Target, the bacterial XisI protein: MDKLAKYRQLVKNILSEYTQYKPTCNDLEIQAIFDEQKEHYQVVTFGWEGEKYVHYCLIHIDLKSDKIWIQWNMTEQDIAEDLVRLGVPKKDIVIGFHPPILRQLTDYAVG

Starting antibody Fv: VH: QVQLQESGAEVMKPGASVKISCKATGYTNRKLLLEWMKQRPGGGLEYIGEIWLYFGLVYYNEKFKGKATFTADTSSNTAYMQLSSLTSEDSAVYYCARREGRGTYWGQGTTLTVSS VL: DIELTQSPATLSVTPGDSVSLSCRASQSVEMFLHWYQQKSHEPPRLLIKYADELLSGIPSRFSGSGSGTDFTLSINSVETEDFGMYFCGQRRFLRSTFGGGTKLEIK

A model of the two together, with the target as the first chain:
Amino acid sequence: MDKLAKYRQLVKNILSEYTQYKPTCNDLEIQAIFDEQKEHYQVVTFGWEGEKYVHYCLIHIDLKSDKIWIQWNMTEQDIAEDLVRLGVPKKDIVIGFHPPILRQLTDYAVG
Amino acid sequence: QVQLQESGAEVMKPGASVKISCKATGYTNRKLLLEWMKQRPGGGLEYIGEIWLYFGLVYYNEKFKGKATFTADTSSNTAYMQLSSLTSEDSAVYYCARREGRGTYWGQGTTLTVSS
Amino acid sequence: DIELTQSPATLSVTPGDSVSLSCRASQSVEMFLHWYQQKSHEPPRLLIKYADELLSGIPSRFSGSGSGTDFTLSINSVETEDFGMYFCGQRRFLRSTFGGGTKLEIK
């Protein structure tokens, strides 16, 4: 299995775990949305919360430039550190939701 | 920096229901995920389940489905766990806990005693 | 569920002794194993996360090691404040599980 295929499987495994959550009301959903052709991976929750329609992206990860880009994370999970503990080099991980100028202050990739 | 305050000890009769609260204070946001655990006297810890306070998402350990029900009041940053149809086996200390990464930070616990 | 087995159940020592506590998982949890200390009438306190990362404010006499299925908590030169219960816990998967505990008591 090549590096990118391994990264894809790791990302899919991490995100798929979130589909085990159930909404507290029947009108909400949680979905894992995987576009493997363009390498976009998301977990979203959405629907009616009483009289309010809501739509939240919980996690958005892209595979691009042979690296894992964490574009959004509304969870308590430190996904970057978990990926490192699963064998991904820090230089193959980009914290996309950090301002580009601040990425230089860590061991993660800048882009 | 997030601190958890649980409701006080409860003494209940068999067959009743009880609602235990866990209020989060400090620096909080929409990421807040609270876990619930049970510890019987002299026993180990059991995971009951968890709630995303602001997203309204829950997960229950299959063992506790039908026994425990989670709700939340986002305006007060408070999670609730209701335990139904109480028996003496429900007598325990119940902890709420906040996750940070995959580590867990615990509240002070709520002692529940179920006796006739 | 991932079963965690702690040994020994009780460890009787004199202050100043060095000890090791074992935790074995029924299947690999990689590095996602954490150690907690619980003193009488208190909630558990997280000591070590991710098998070997010591939390800020925890004395350096505590250390952790291991990965996969076999994990060790070590206390170098036990102090009187260290007596109590020690639990391992895992969250490799959504459903957290905990070991039965090791009681560290004065000899």

The site spans helical residues such as Tyr18 and Arg85, strand residues Tyr56 and Leu58, and loops at Tyr21–Thr24 and Met74–Glu76. HC and LC mark the antibody's heavy and light chains, each numbered sequentially; unmarked residues belong to the target. All structures and outcomes here are predictions, not measurements. The baseline is the best design so far.

## Trial 1

Q: What does HC Lys31Ile + HC Glu50Tyr do?

A: The modelled interaction gets much weaker. HC Lys31 lay against Met74, Thr75 and Glu76, and HC Glu50 hydrogen-bonded to Tyr21. The variant cannot be placed reliably, so its contacts offer no explanation.

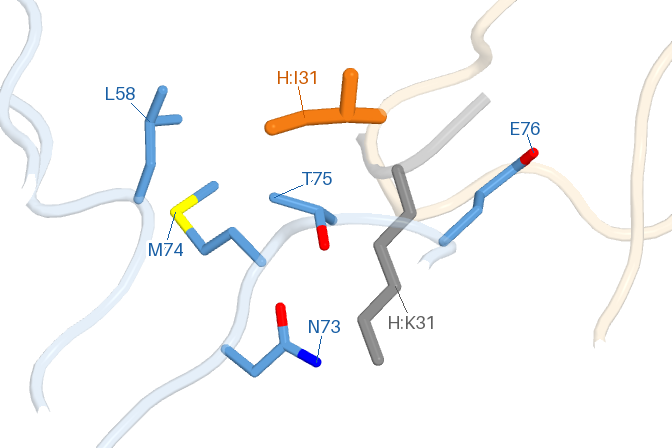
HC Lys31Ile near Met74, Thr75 and Glu76, with the old side chain gray, the new one orange and target residues blue. These views use one predicted model apiece and draw its polar contacts as dashes; the discussion ignores those that don't recur across predictions.

## Trial 2

Q: How does LC Leu94Gln fare?

A: It weakens the modelled interaction. This CDR-L3 position trades packing against Gln20 and Tyr21 for contact with Glu17 and a hydrogen bond to Gln77. The polar contacts apparently do not repay the lost packing.

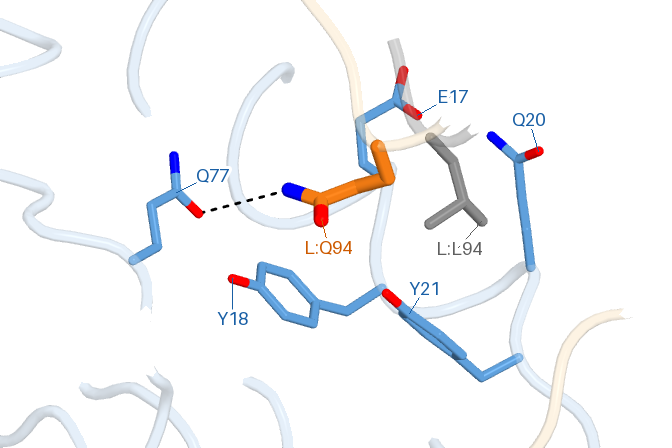
LC Leu94Gln with Glu17, Gln20, Tyr21 and Gln77.

## Trial 3

Q: What follows from HC Arg99Tyr + LC Leu94Tyr?

A: The modelled interaction is weaker. HC position 99 only grazes Glu76 either way. LC Tyr94 hydrogen-bonds to Tyr18 and reaches Gln77, but leaves Gln20 and Tyr21. That departure may again be the cost, despite a new salt bridge from LC Arg95 to Glu17.

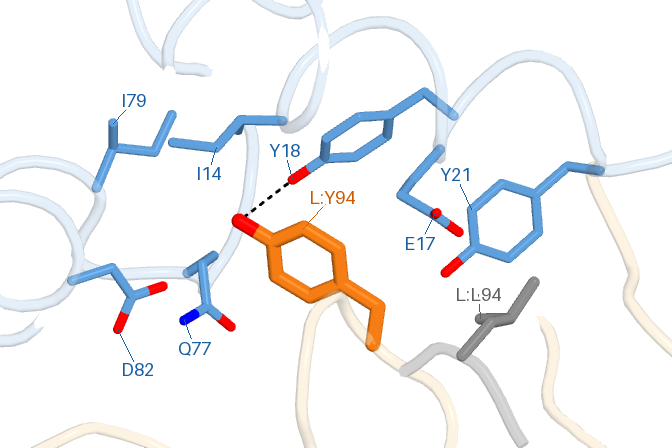
LC Leu94Tyr with Tyr18, Tyr21 and Gln77.

## Trial 4

Q: What about HC Phe55Pro + LC Phe93Lys?

A: The modelled interaction holds about steady. In CDR-H2, proline keeps the packing against Tyr56 and Leu58 and exchanges Met74 for Thr45, suggesting that a smaller nonpolar ring can serve. LC position 93 stays marginal, beside Glu17.

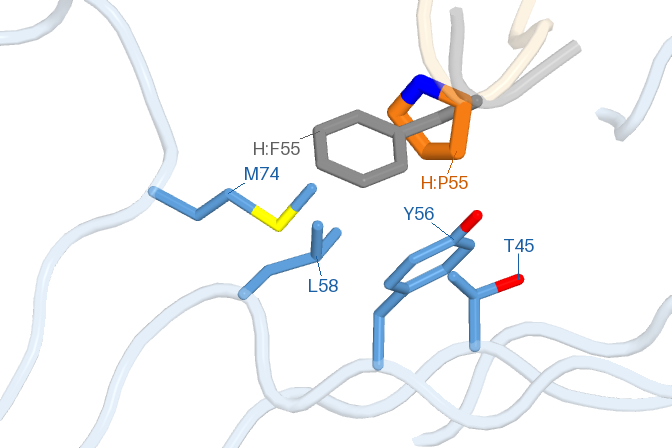
HC Phe55Pro with Thr45, Tyr56, Leu58 and Met74.

## Trial 5

Q: What does HC Arg30Met + HC Leu33His do?

A: The modelled interaction gets stronger, and both CDR-H1 mutations enter the baseline. HC Met30 gives up arginine's hydrogen bond to Tyr56 but packs against both Tyr56 and Met74, a plausible match for an uncharged chain. HC His33, like leucine, only brushes Tyr21 and Glu76, while HC Trp52 gains Leu58. Neither mutation can be credited alone.

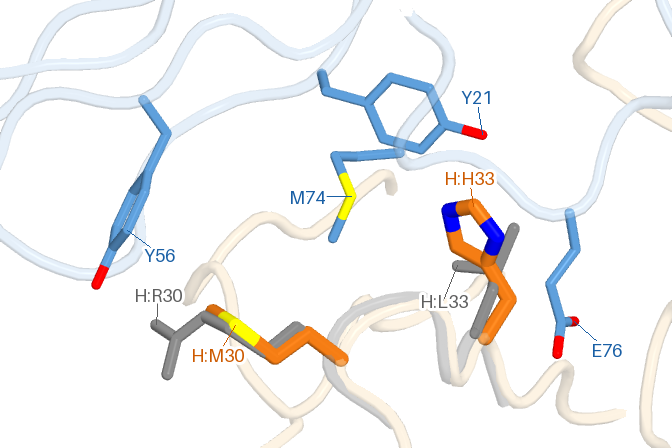
HC Arg30Met + HC Leu33His with Tyr21, Tyr56, Met74 and Glu76.

## Trial 6

Q: How does HC Leu57Trp + LC Leu94Lys fare?

A: A much weaker modelled interaction results. HC Trp57 leaves Pro23 for Tyr18, Tyr21, Ile30, Thr45 and Leu58, while HC Trp52 loses Leu58, perhaps crowded out. LC Lys94 loses Gln20 and the backbone hydrogen bond that leucine makes to Glu17 in this baseline. Either mutation could be responsible.

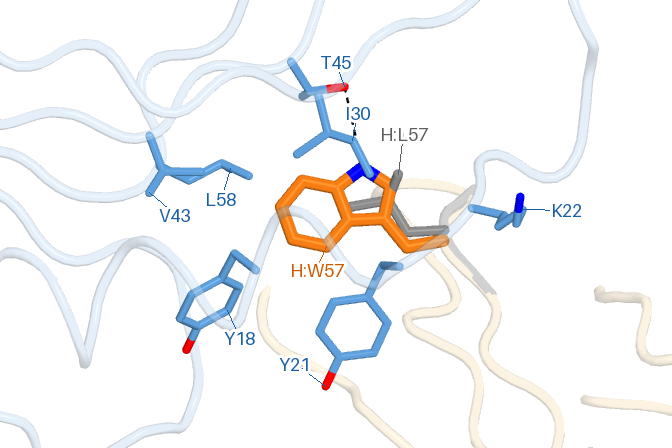
HC Leu57Trp with Tyr18, Tyr21, Ile30, Thr45 and Leu58.

## Trial 7

Q: What follows from HC Lys31Thr + HC Phe55Leu?

A: The pair weakens the modelled interaction. HC Thr31 stays against Met74 and Thr75 but lacks lysine's hydrogen bond to the Asn73 backbone, probably being too short. HC Leu55 loses Tyr56 and only skims Leu58 and Met74. Both losses may matter.

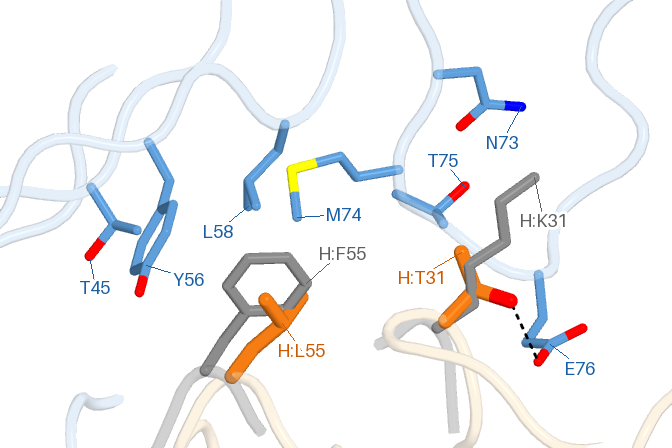
HC Lys31Thr + HC Phe55Leu with Tyr56, Leu58, Asn73 and Met74.

## Trial 8

Q: What about HC Trp52His + HC Phe55Tyr?

A: Little changes in the modelled interaction's strength, and the baseline stays. HC His52 replaces broad packing on Tyr18, Tyr21, Leu58 and Thr75 with a hydrogen bond to the Met74 backbone. HC Tyr55 keeps phenylalanine's contacts and bonds to the Cys57 backbone. Gains and losses may cancel.

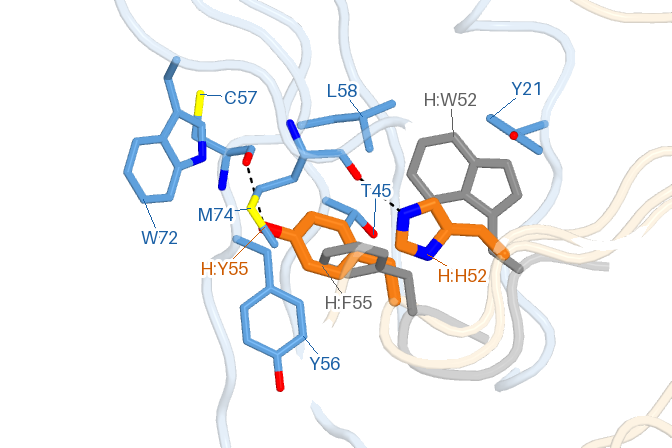
HC Trp52His + HC Phe55Tyr with Tyr21, Tyr56, Cys57, Leu58 and Met74.

## Trial 9

Q: What does HC Glu100Arg do?

A: It leaves the modelled interaction about the same. Reversing a charge near Glu76 might seem useful, but both CDR-H3 side chains hardly reach that residue, and no salt bridge forms.

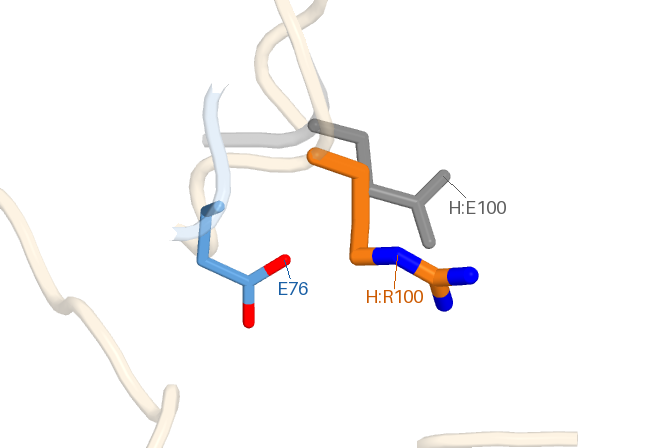
HC Glu100Arg beside Glu76.

## Trial 10

Q: How does HC Tyr54Phe + LC Met31Leu fare?

A: The modelled interaction strengthens, and both mutations are kept. HC Tyr54 had no stable contact, whereas phenylalanine packs against Tyr56, which HC Met30 releases. LC Leu31 settles against Arg85, which methionine only grazed. HC His33 also gains hydrogen bonds to Tyr21 and Glu76. Better nonpolar packing may explain the gain, though each mutation's share is unknown.

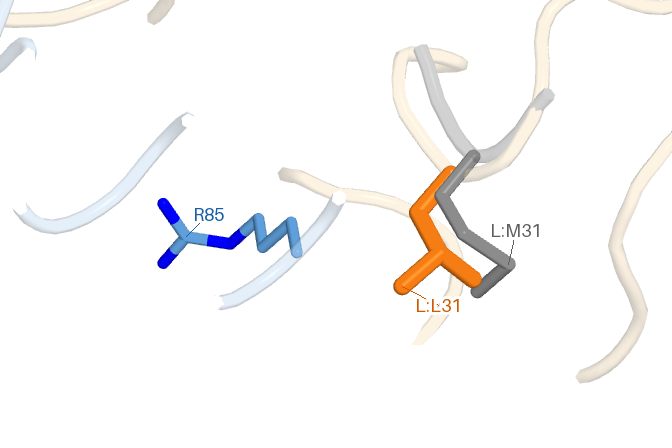
LC Met31Leu beside Arg85.

## Trial 11

Q: What follows from HC Gly101Arg?

A: The modelled interaction gets weaker. Arginine forms a salt bridge with Asp78, but glycine's backbone hydrogen bond to Glu76 disappears, as do CDR-H1 contacts with Tyr21, Asn73 and Met74. The added bulk probably disturbs how the loops sit.

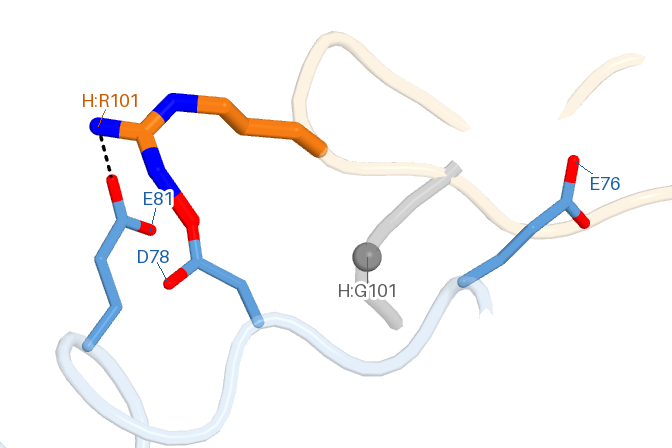
HC Gly101Arg with Glu76, Asp78 and Glu81.

## Trial 12

Q: What about HC Tyr59Ser + LC Arg92Val?

A: Together they weaken the modelled interaction. HC Ser59 retains Tyr21 but loses Gln20, which the larger ring covered. LC Val92 loses arginine's faint contact with Glu17 and Leu86, and LC Leu94 no longer hydrogen-bonds to Glu17. Shortening either side chain could contribute.

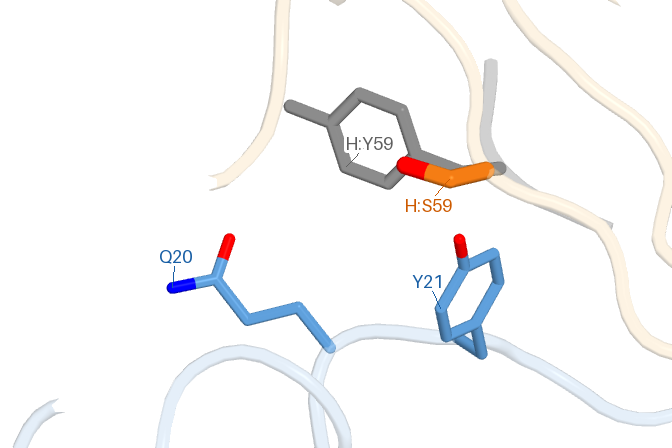
HC Tyr59Ser with Gln20 and Tyr21.

## Trial 13

Q: What does HC Trp52Met do?

A: The modelled interaction becomes stronger, and methionine joins the baseline. It keeps Tyr18 and Leu58, gives up Met74 and Thr75, and picks up Tyr21, although HC His33 loses its hydrogen bond there. A flexible nonpolar chain may fit this hydrophobic patch better than a rigid ring.

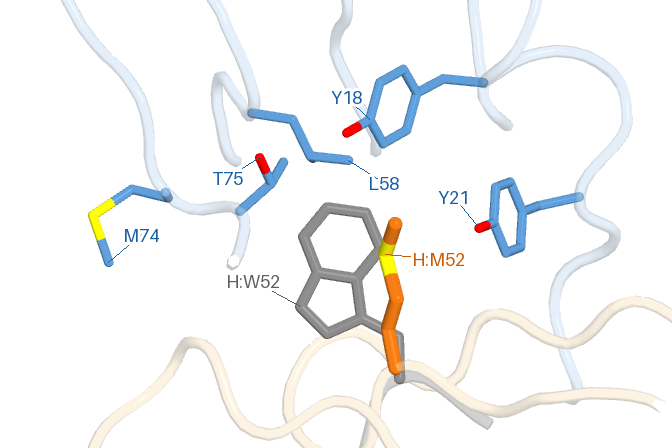
HC Trp52Met with Tyr18, Tyr21, Leu58, Met74 and Thr75.

## Trial 14

Q: How does HC Glu50Phe + LC Phe93Tyr fare?

A: The modelled interaction weakens sharply. HC Phe50 still touches Tyr21 but cannot make glutamate's hydrogen bond. LC Tyr93 gains Glu17, while packing elsewhere on Tyr21, Met74 and Arg85 is lost. Trial 1 also put a ring at HC position 50, making it the likelier cause, though it was never changed alone.

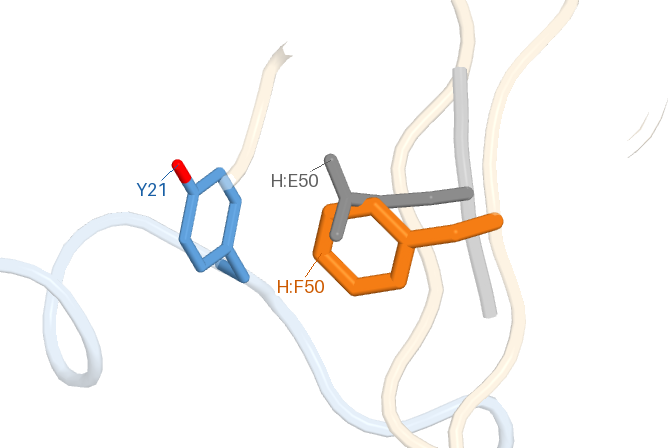
HC Glu50Phe beside Tyr21.

## Trial 15

Q: What follows from HC Val58Trp + LC Phe32Tyr?

A: The result is a far weaker modelled interaction. HC Trp58 keeps the backbone hydrogen bond to Lys22 and adds packing on Pro23. LC Tyr32 loses phenylalanine's packing against Asp82, Arg85 and Leu86, only brushing the last, and LC Leu31 and LC Leu94 also lose contacts. The added hydroxyl may fit poorly against this helix, but the tryptophan cannot be ruled out.

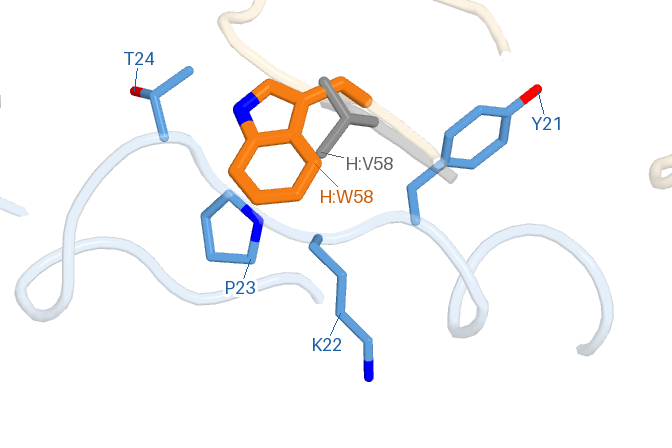
HC Val58Trp with Tyr21, Lys22, Pro23 and Thr24.

## What the target wants

The best design, from trial 13, carries HC Arg30Met + HC Leu33His + HC Trp52Met + HC Tyr54Phe + LC Met31Leu. Its modelled interaction is much stronger than the starting antibody's.

Final design: VH: QVQLQESGAEVMKPGASVKISCKATGYTNMKLHLEWMKQRPGGGLEYIGEIMLFFGLVYYNEKFKGKATFTADTSSNTAYMQLSSLTSEDSAVYYCARREGRGTYWGQGTTLTVSS VL: DIELTQSPATLSVTPGDSVSLSCRASQSVELFLHWYQQKSHEPPRLLIKYADELLSGIPSRFSGSGSGTDFTLSINSVETEDFGMYFCGQRRFLRSTFGGGTKLEIK

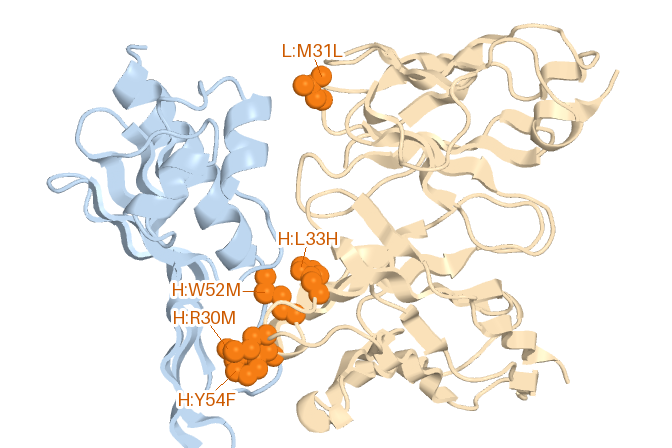
The final complex, with the target pale blue, the binder pale orange and mutated side chains as orange spheres.

The predictions favor nonpolar packing over Tyr18, Tyr21, Tyr56, Leu58 and Met74, supplied by HC Met30, HC Met52, HC Phe54, HC Phe55 and HC Leu57. Polar anchors surround it: HC Glu50 bonds to Tyr21, HC Lys31 to Asn73, and the backbone of HC Gly56 and HC Val58 to Thr24 and Lys22.

Gln20 and Tyr21 appear to suit HC Tyr59 and LC Leu94. The Asp82–Leu86 helix takes packing from LC Leu31 and LC Phe32, with salt bridges from HC Arg102 to Asp82 and LC Glu53 to Arg85.

The predictions argue against arginine at HC position 101 and glutamine at LC position 94. On evidence from paired mutations only, they also disfavor rings at HC position 50, tryptophan at HC positions 57 and 58, and tyrosine at LC position 32. New contacts seldom seem to help when they displace existing ones.